Target, the transcriptional regulator MraZ from Mycoplasmopsis pulmonis (possibly just one domain): MALYGNFERSLDPKNRLSLPAKFKTELGSNFYLSVLLDGVVEIRNSEEFENEAHKFKTMNVLDKNARDFARLFFQRTVEVEADKQGRFVLPKHILEKASIQKDVVLVGMGDKVELWSKAKYDSFQDSIDDEKIENIAFKLKESGVEF

Starting design, an 84-residue helical minibinder: SDAETFLKRRLLADLVSRLVFIVYFKLKRKGEEIDDEAIDFLVKKAVKLYRKILPDSPLSDEEIEEEMRKFIKKRVEKIKKASS

Predicted structure:
């Protein structure tokens, strides 16, 4: 079963987040947080993390850029443990890289969960050009589908 | 470099997948599935992202569109299987 769905959460005073129950089941109690180029945190269980890490290991190690990107990936990755309530602590360096202060959105992407600051998530949705979405909605309404 | 291109292609794939999820969930809230017009919308957005992220790609516009359409359809089918 793939991870899916959007869930809004807020950090508590100890910088912890609650996982939705469905994501807790799929991620388990120990999972990996990574933050790379776009400031979105990627959350993977151990199996999916190893699959992703393997892609970096198959890059040409003689290429300095490949070594630099692999180093960046591993430097920006941390393993975390969720408690029995499904809460985990976001390390400060992850919060800083992702520009997360309090409000977040968790997005299931199949093989990972993405963690966004809510501001960044809302800005990304706004950048999709709602006129095009409204045109799709209008055409669906013409076919008898109500919005 | 090859490594830089690899990471840019990964970023592109992530961004397009996010678009697919956004459109899918908006339609699902109305009890609907993605149709061909929604696919066409997603493809147009993905082609724009492709050119912004990989401006030096040697692919033609038609090749980029075909690649993005195949990728988007595969993502839609994966989401449908996970949600059924």
């Amino acid at each position: 079963m793939a991870l899916y769905g959007n869930f809004e959460r807020s950090l508590d005073p100890k910088n912890r987040l609650s996982l939705p129950a469905k994501f807790k089941t799929e991620l388990g109690s120990n999972f990996y947080l990574s933050v790379l180029l776009d400031g979105v945190v990627e959350i993977r269980n151990s199996e999916e993390f190893e699959n992703e890490a393997h892609k970096f290991k198959t890059m040409n190690v003689l290429d300095k850029n490949a070594r630099d990107f692999a180093r960046l990936f591993f430097q920006r990755t941390v393993e975390v443990e969720a408690d029995k309530q499904g809460r985990f602590v976001l390390p400060k360096h992850i919060l800083e890289k992702a520009s997360i202060q309090k409000d977040v959105v968790l997005v299931g992407m199949g093989d990972k969960v993405e963690l966004w600051s809510k501001a960044k998530y809302d800005s990304f949705q706004d950048s999709i050009d709602d006129e095009k979405i409204e045109n799709i909605a209008f055409k669906l309404k013409e076919s008898g589908v109500e919005f | 470099s090859d490594a830089e291109t690899f990471l840019k292609r990964r970023l592109l794939a992530d961004l397009v997948s996010r678009l697919v999820f956004i459109v899918y969930f908006k339609l699902k809230r109305k009890g609907e599935e993605i149709d061909d017009e929604a696919i066409d919308f997603l493809v147009k957005k993905a082609v724009k992202l492709y050119r912004k992220i990989l401006p030096d790609s040697p692919l033609s516009d038609e090749e980029i569109e075909e690649e993005m359409r195949k990728f988007i359809k595969k993502r839609v089918e994966k989401i449908k299987k996970a949600s059924s």

The binder started with helix 1 lying across the site. One end met target M59, N65, A66 and F69, the middle faced charged strand residues including target E42 and E114, and the far end reached target F124, I128 and Y4. Helices 2 and 3 touched the edges. All structures and binding changes here were computed, and none was measured. Replacements always refer to the binder, and the baseline means the best design up to that point.

The first variant carried F6->W, L19->A and K45->L, and was predicted to bind about as strongly as the starting design. In helix 1, the larger W6 kept target M59 and added F56, while A19 nearly lost hold of target F124 and I128. L45 in helix 2 made no lasting contact. A gain and a loss may have cancelled.

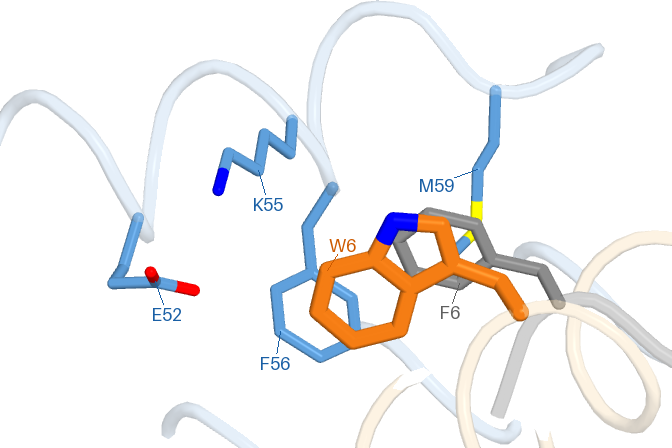
F6->W near target K55, F56 and M59, with the old side chain gray, the new one orange and target residues blue. Throughout, dashed lines are the polar contacts of just the one model drawn; a bond that most other predictions lack is treated as absent in the text.

For this binder, L15->H, K26->Y and E32->R were neutral in the prediction. Y26, in helix 1, packed against target I133 and A137, H15 grazed target F124, and loop residue R32 stayed clear. The pose also shifted and binder R18 lost its salt bridge to target D38, possibly offsetting the new packing.

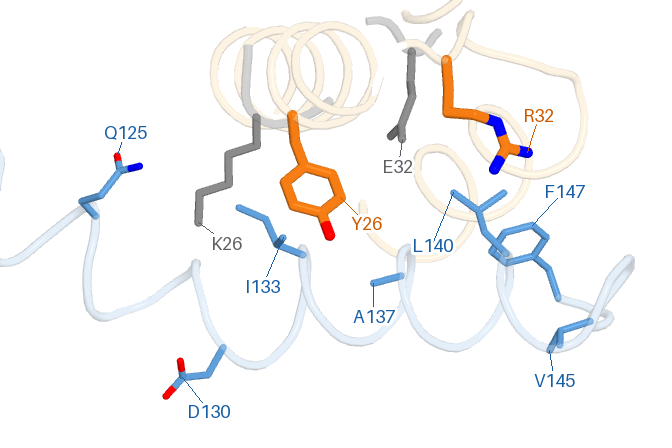
K26->Y and E32->R, shown with target Q125, I133 and A137.

Given R18->M, K26->G and E37->V, the design was expected to bind worse, and it could not be placed reliably. Binder R18 had paired with target D38 and E114 while lying against V40, W116 and F124. Methionine cannot form those salt bridges, making it my main suspect, although glycine at 26 could also have destabilized helix 1.

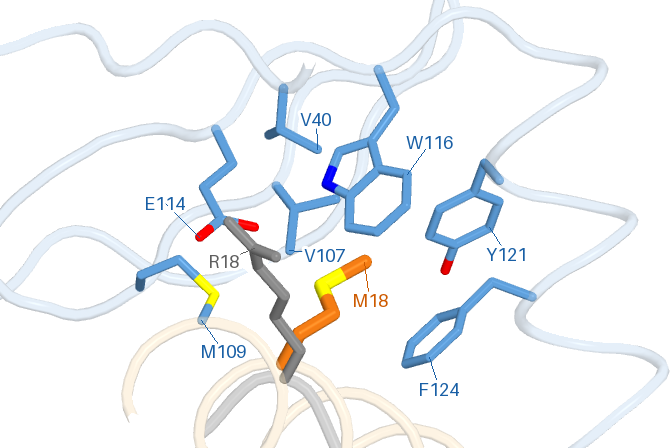
R18->M among target V40, E114, W116 and F124.

The variant with D35->Y, E37->I and S83->A came out level with the baseline in predicted binding. Binder D35 in a loop and E37 in helix 2 had made no persistent contact, and S83 had only brushed target Y4. The new pose was uncertain, so the tie said little.

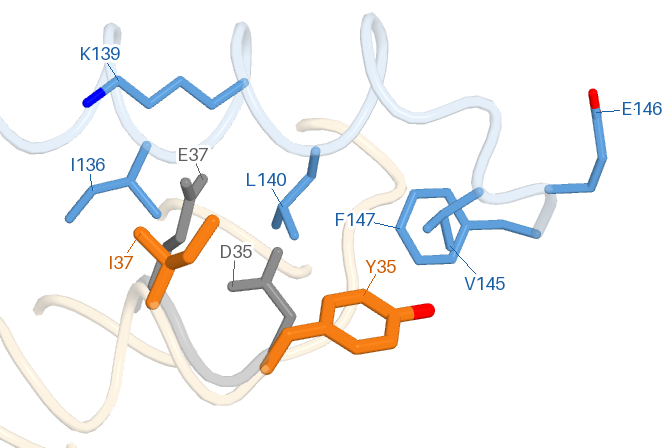
D35->Y and E37->I, shown with target I136, L140 and F147.

Combining A3->T, L7->A and K45->L made no real difference to computed binding. Binder A3 had rested on target N65 and A66, and L7 on target F69. With no trustworthy pose here either, I would not conclude that those contacts were dispensable.

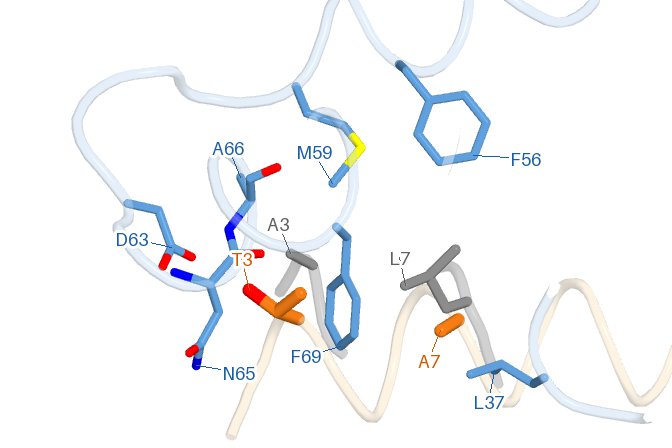
A3->T and L7->A, overlaid on the earlier design's pose, near target N65, A66 and F69.

With F21->N, L49->A and K78->N, the binder was predicted to bind better. N21 only skimmed target V107, G108 and M109, where the phenylalanine had packed. In helix 3, N78 brushed target Y4 and R75 gained packing on target M109, while A49 stayed off the interface. A smaller polar residue may have suited the exposed backbone near 21, but the contacts did not clearly explain the gain. This became the baseline.

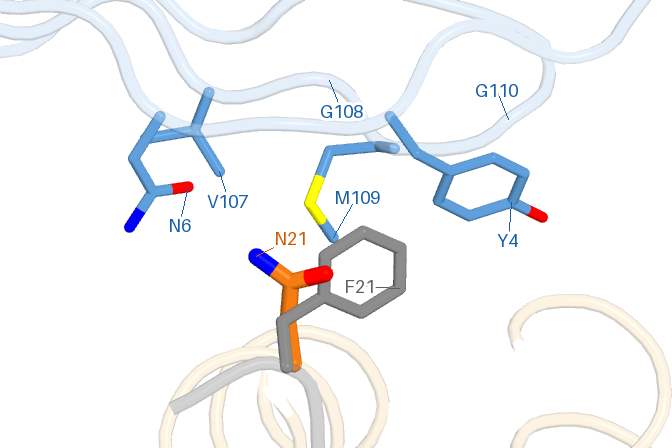
F21->N beside target V107, G108 and M109.

Next came I22->A with I79->L, which matched the baseline in modelled binding. A22 kept target F124 but gave up Q125 and I128, and nearby binder F25 picked up target N6. L79 sat on target Y4 as the isoleucine had. Position 22 apparently did not need its bulk.

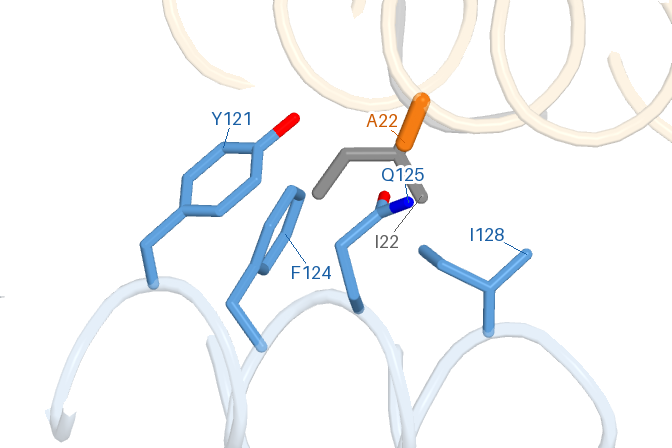
I22->A facing target F124, Q125 and I128.

Together, L7->F, L19->M and K52->I helped predicted binding. F7 kept target F69 and reached S143, G144 and F147, while M19 added target I133 to I128. In helix 2, where the lysine had made no stable contact, I52 packed on target E134, A137 and F138 and formed a backbone hydrogen bond to K141. The set plausibly worked by covering more nonpolar surface along the target's C-terminal stretch, and all three were carried forward.

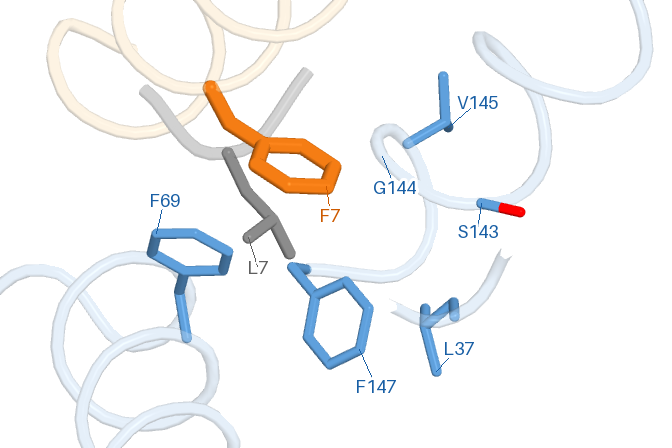
L7->F with target F69, S143, G144 and F147.

Given F7->N, N21->T and I52->N, the binder was expected to bind far worse. N7 retained only target F69, N52 lost contact with the target, and T21 lacked the hydrogen bond that N21 had by then made to the target G108 backbone. The pose moved as well. Putting small polar side chains on two hydrophobic patches was the likely cause, though their shares could not be separated.

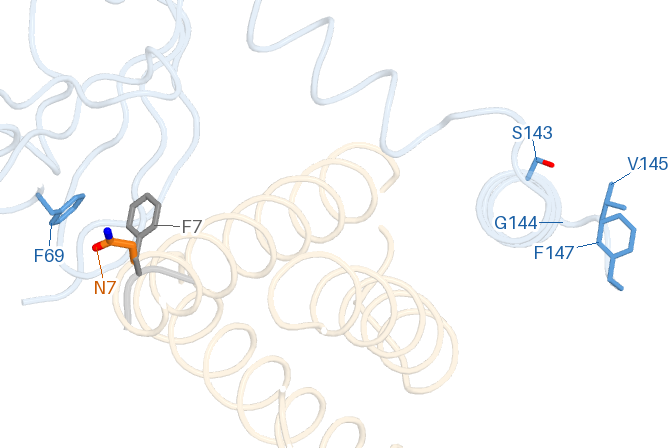
F7->N with target F69, G144 and F147.

A variant with K8->N, I52->V and R75->I was computed to bind as well as the baseline. V52 still covered target E134, A137 and F138, and N8 just touched target K141. Hydrogen bonds from binder 75 and 21 to the target backbone at M109 and G108 disappeared, as did the one from 52 to target K141, suggesting that none was essential.

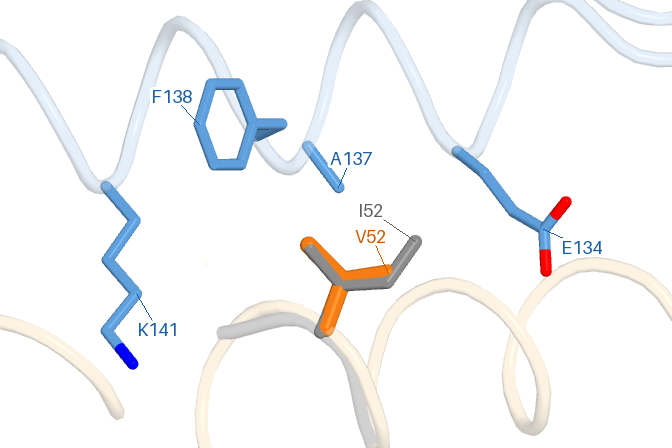
I52->V against target E134, A137, F138 and K141.

For this binder, F7->A, L11->F and S17->T hindered predicted binding. A7 was left with target F69 alone. F11 lost the leucine's packing on target L140, and binder L15 came away from target A137 and L140. T17 gained target M109, evidently without compensating. Too little side chain at 7, too much at 11, or both may have loosened helix 1.

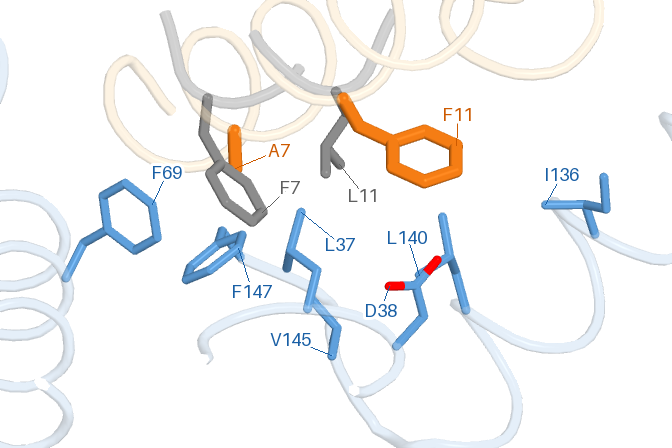
F7->A and L11->F near target D38, F69, L140 and F147.

With K44->R and K45->L in helix 2, the design was predicted to bind better. R44 took over the salt bridge to target E131 from K45, and L45 packed on target I128 and E131. K45->L had appeared in two earlier ties, so any benefit probably depended on context, such as a neighbor supplying the charge or helix 2 now lying against the target. The pair joined the baseline.

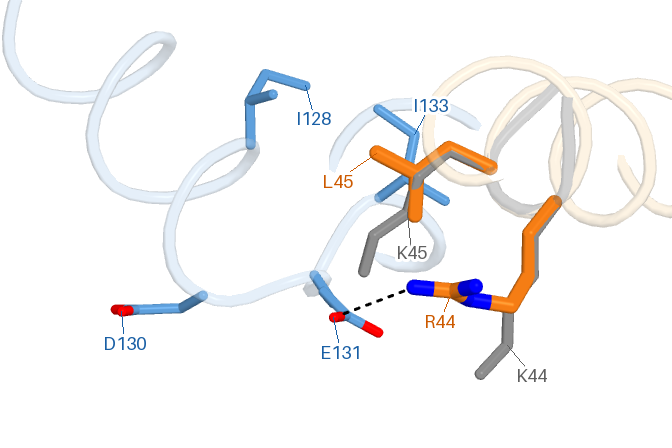
K44->R and K45->L beside target I128, E131 and I133.

The variant carrying E4->A, F6->L and A82->N bound about as strongly as the baseline in the model. A4 lost a hydrogen bond to target N65, and L6 kept only slight contact with target M59 after letting go of K55. N82 stayed on target Y4. These contacts near the binder's ends seemed to contribute little.

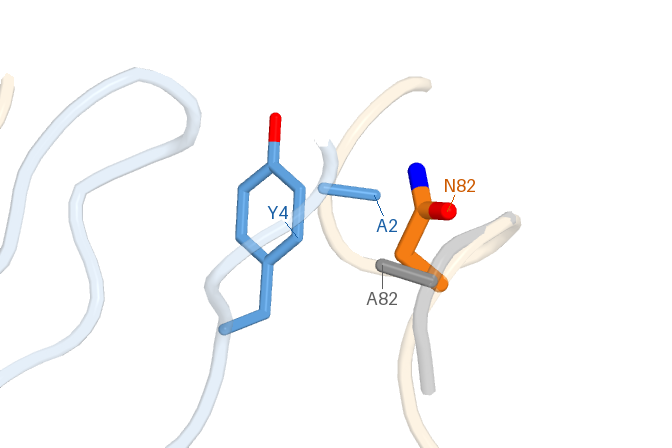
A82->N next to target A2 and Y4.

The combination of L11->A, I22->A and S60->T improved predicted binding. A11 still touched target L140, and A22 packed on target F124 and Q125, with a backbone hydrogen bond to Q125. Loop residue T60 stayed away. Binder F7 gained target F56 and M59 while losing G144, and N21 switched to target N6. Smaller side chains may have let helix 1 settle more snugly, though I22->A had earlier been part of a tie. This was the new baseline.

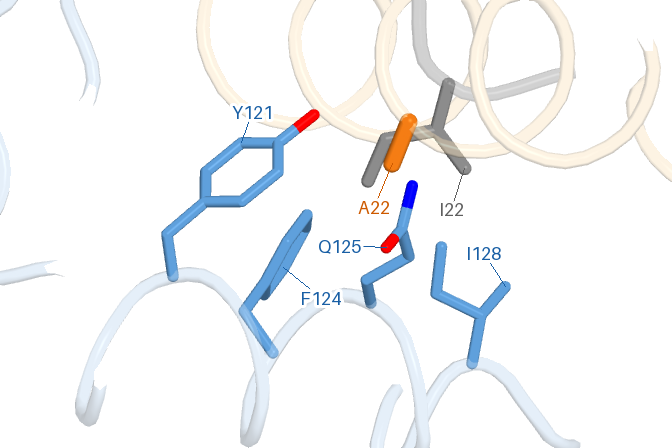
I22->A with target Y121, F124, Q125 and I128.

Given A22->R and I52->Q, the binder was expected to bind far worse, and no dependable pose emerged. A long, charged arginine may not have fitted where A22 met target F124 and Q125. Glutamine, meanwhile, put a polar group where I52 had covered target A137 and F138. Either could account for the drop.

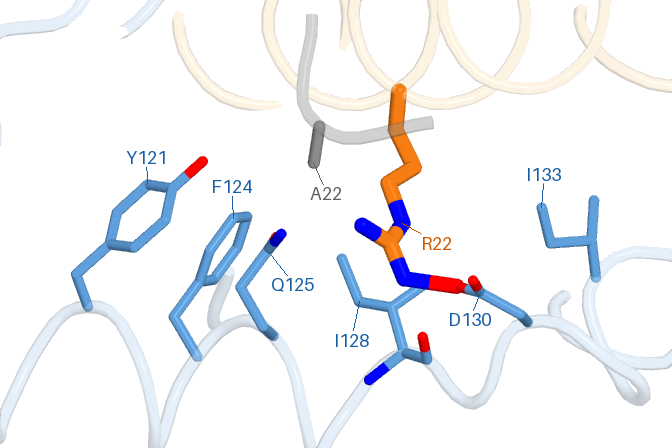
A22->R near target F124, Q125 and I128.

Evaluated together, R29->K, R75->Y and I79->L left predicted binding about the same. K29, in helix 1, formed a salt bridge with target E8 but also approached the positive target K118. Y75 traded a hydrogen bond to the target M109 backbone for one to G108 and joined L79 on target Y4. This edge again looked permissive.

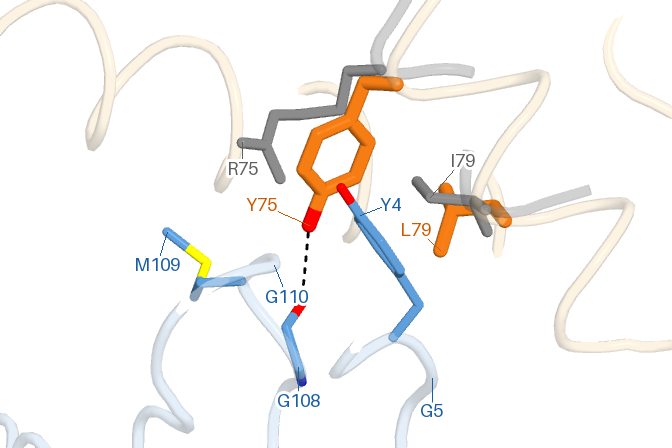
R75->Y and I79->L around target Y4, G108 and M109.

For this binder, L15->F, I52->V and I53->V weakened computed binding. F15 added target I133 and L140 to F124 and I136, V52 kept the same partners, and V53 lost target L140. Binder K48 also lost its salt bridge to target E134. Since valine at 52 had been tolerated before, I suspect crowding by F15 or the shorter side chain at 53.

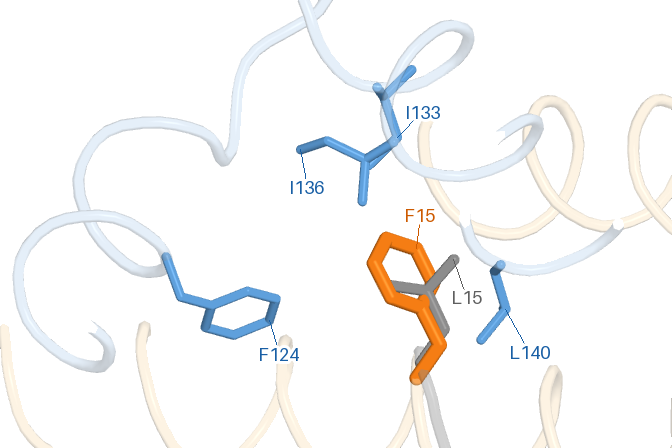
L15->F among target F124, I133, I136 and L140.

With E4->I, F6->L and F41->D, the design was predicted to bind no differently. I4 packed on target N65 and V145, and L6 held target M59 alone. In helix 2, D41 gave up target I128 and sat near the like-charged E131. The packing gained at 4 may have balanced those losses.

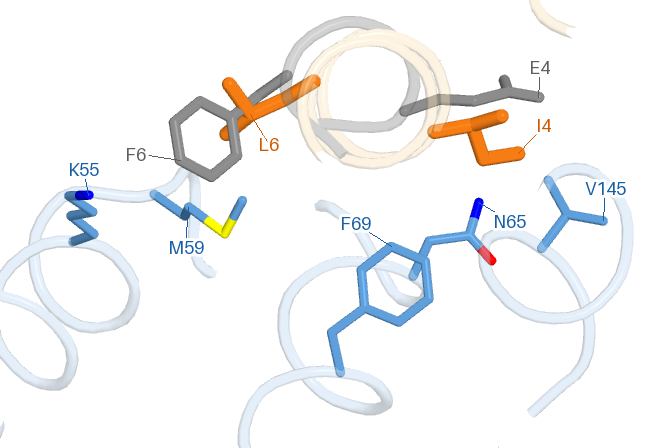
E4->I and F6->L near target K55, M59, N65 and V145.

The best design overall was therefore the variant that introduced L11->A, I22->A and S60->T. It also retained L7->F, L19->M, F21->N, K44->R, K45->L, L49->A, K52->I and K78->N. It was predicted to bind far better than the start, with a confidently modelled interface.

Final design: SDAETFFKRRALADLVSRMVNAVYFKLKRKGEEIDDEAIDFLVRLAVKAYRIILPDSPLTDEEIEEEMRKFIKKRVENIKKASS

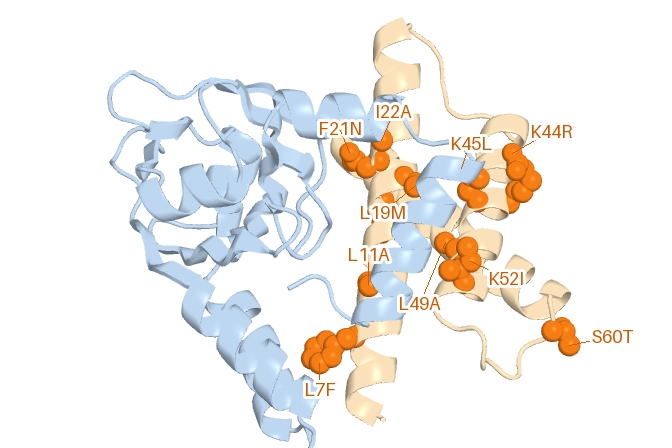
The whole final complex, with the target pale blue, the binder pale orange and side chains that differ from the start as orange spheres.

For this target, the predictions favored a charged center on helix 1 with hydrophobic packing on both sides. Binder R10 paired with target E42 and E52, D14 with target K112, and R18 with target D38 and E114, although only R18 was ever replaced. Position 7 did best as an aromatic against target F56, M59 and F69. L15 and M19 supplied aliphatic packing across target F124, I128, I133 and I136. Alanine suited 11 and 22, and asparagine suited 21.

On helix 2, the predictions favored branched hydrophobics at 52 and 53 against target A137, F138 and L140, and leucine at 45 on target I128. Positive residues at 44 and 48 complemented the acidic stretch from target D130 to E134. Binder positions 4, 6 and 75 and the contacts around target Y4 tolerated variety.

Every replacement was tested in combination, so the warnings are inferences. The predictions argued against losing R18, shrinking F7, putting polar residues at 52, and placing phenylalanine at 11 or 15 or arginine at 22.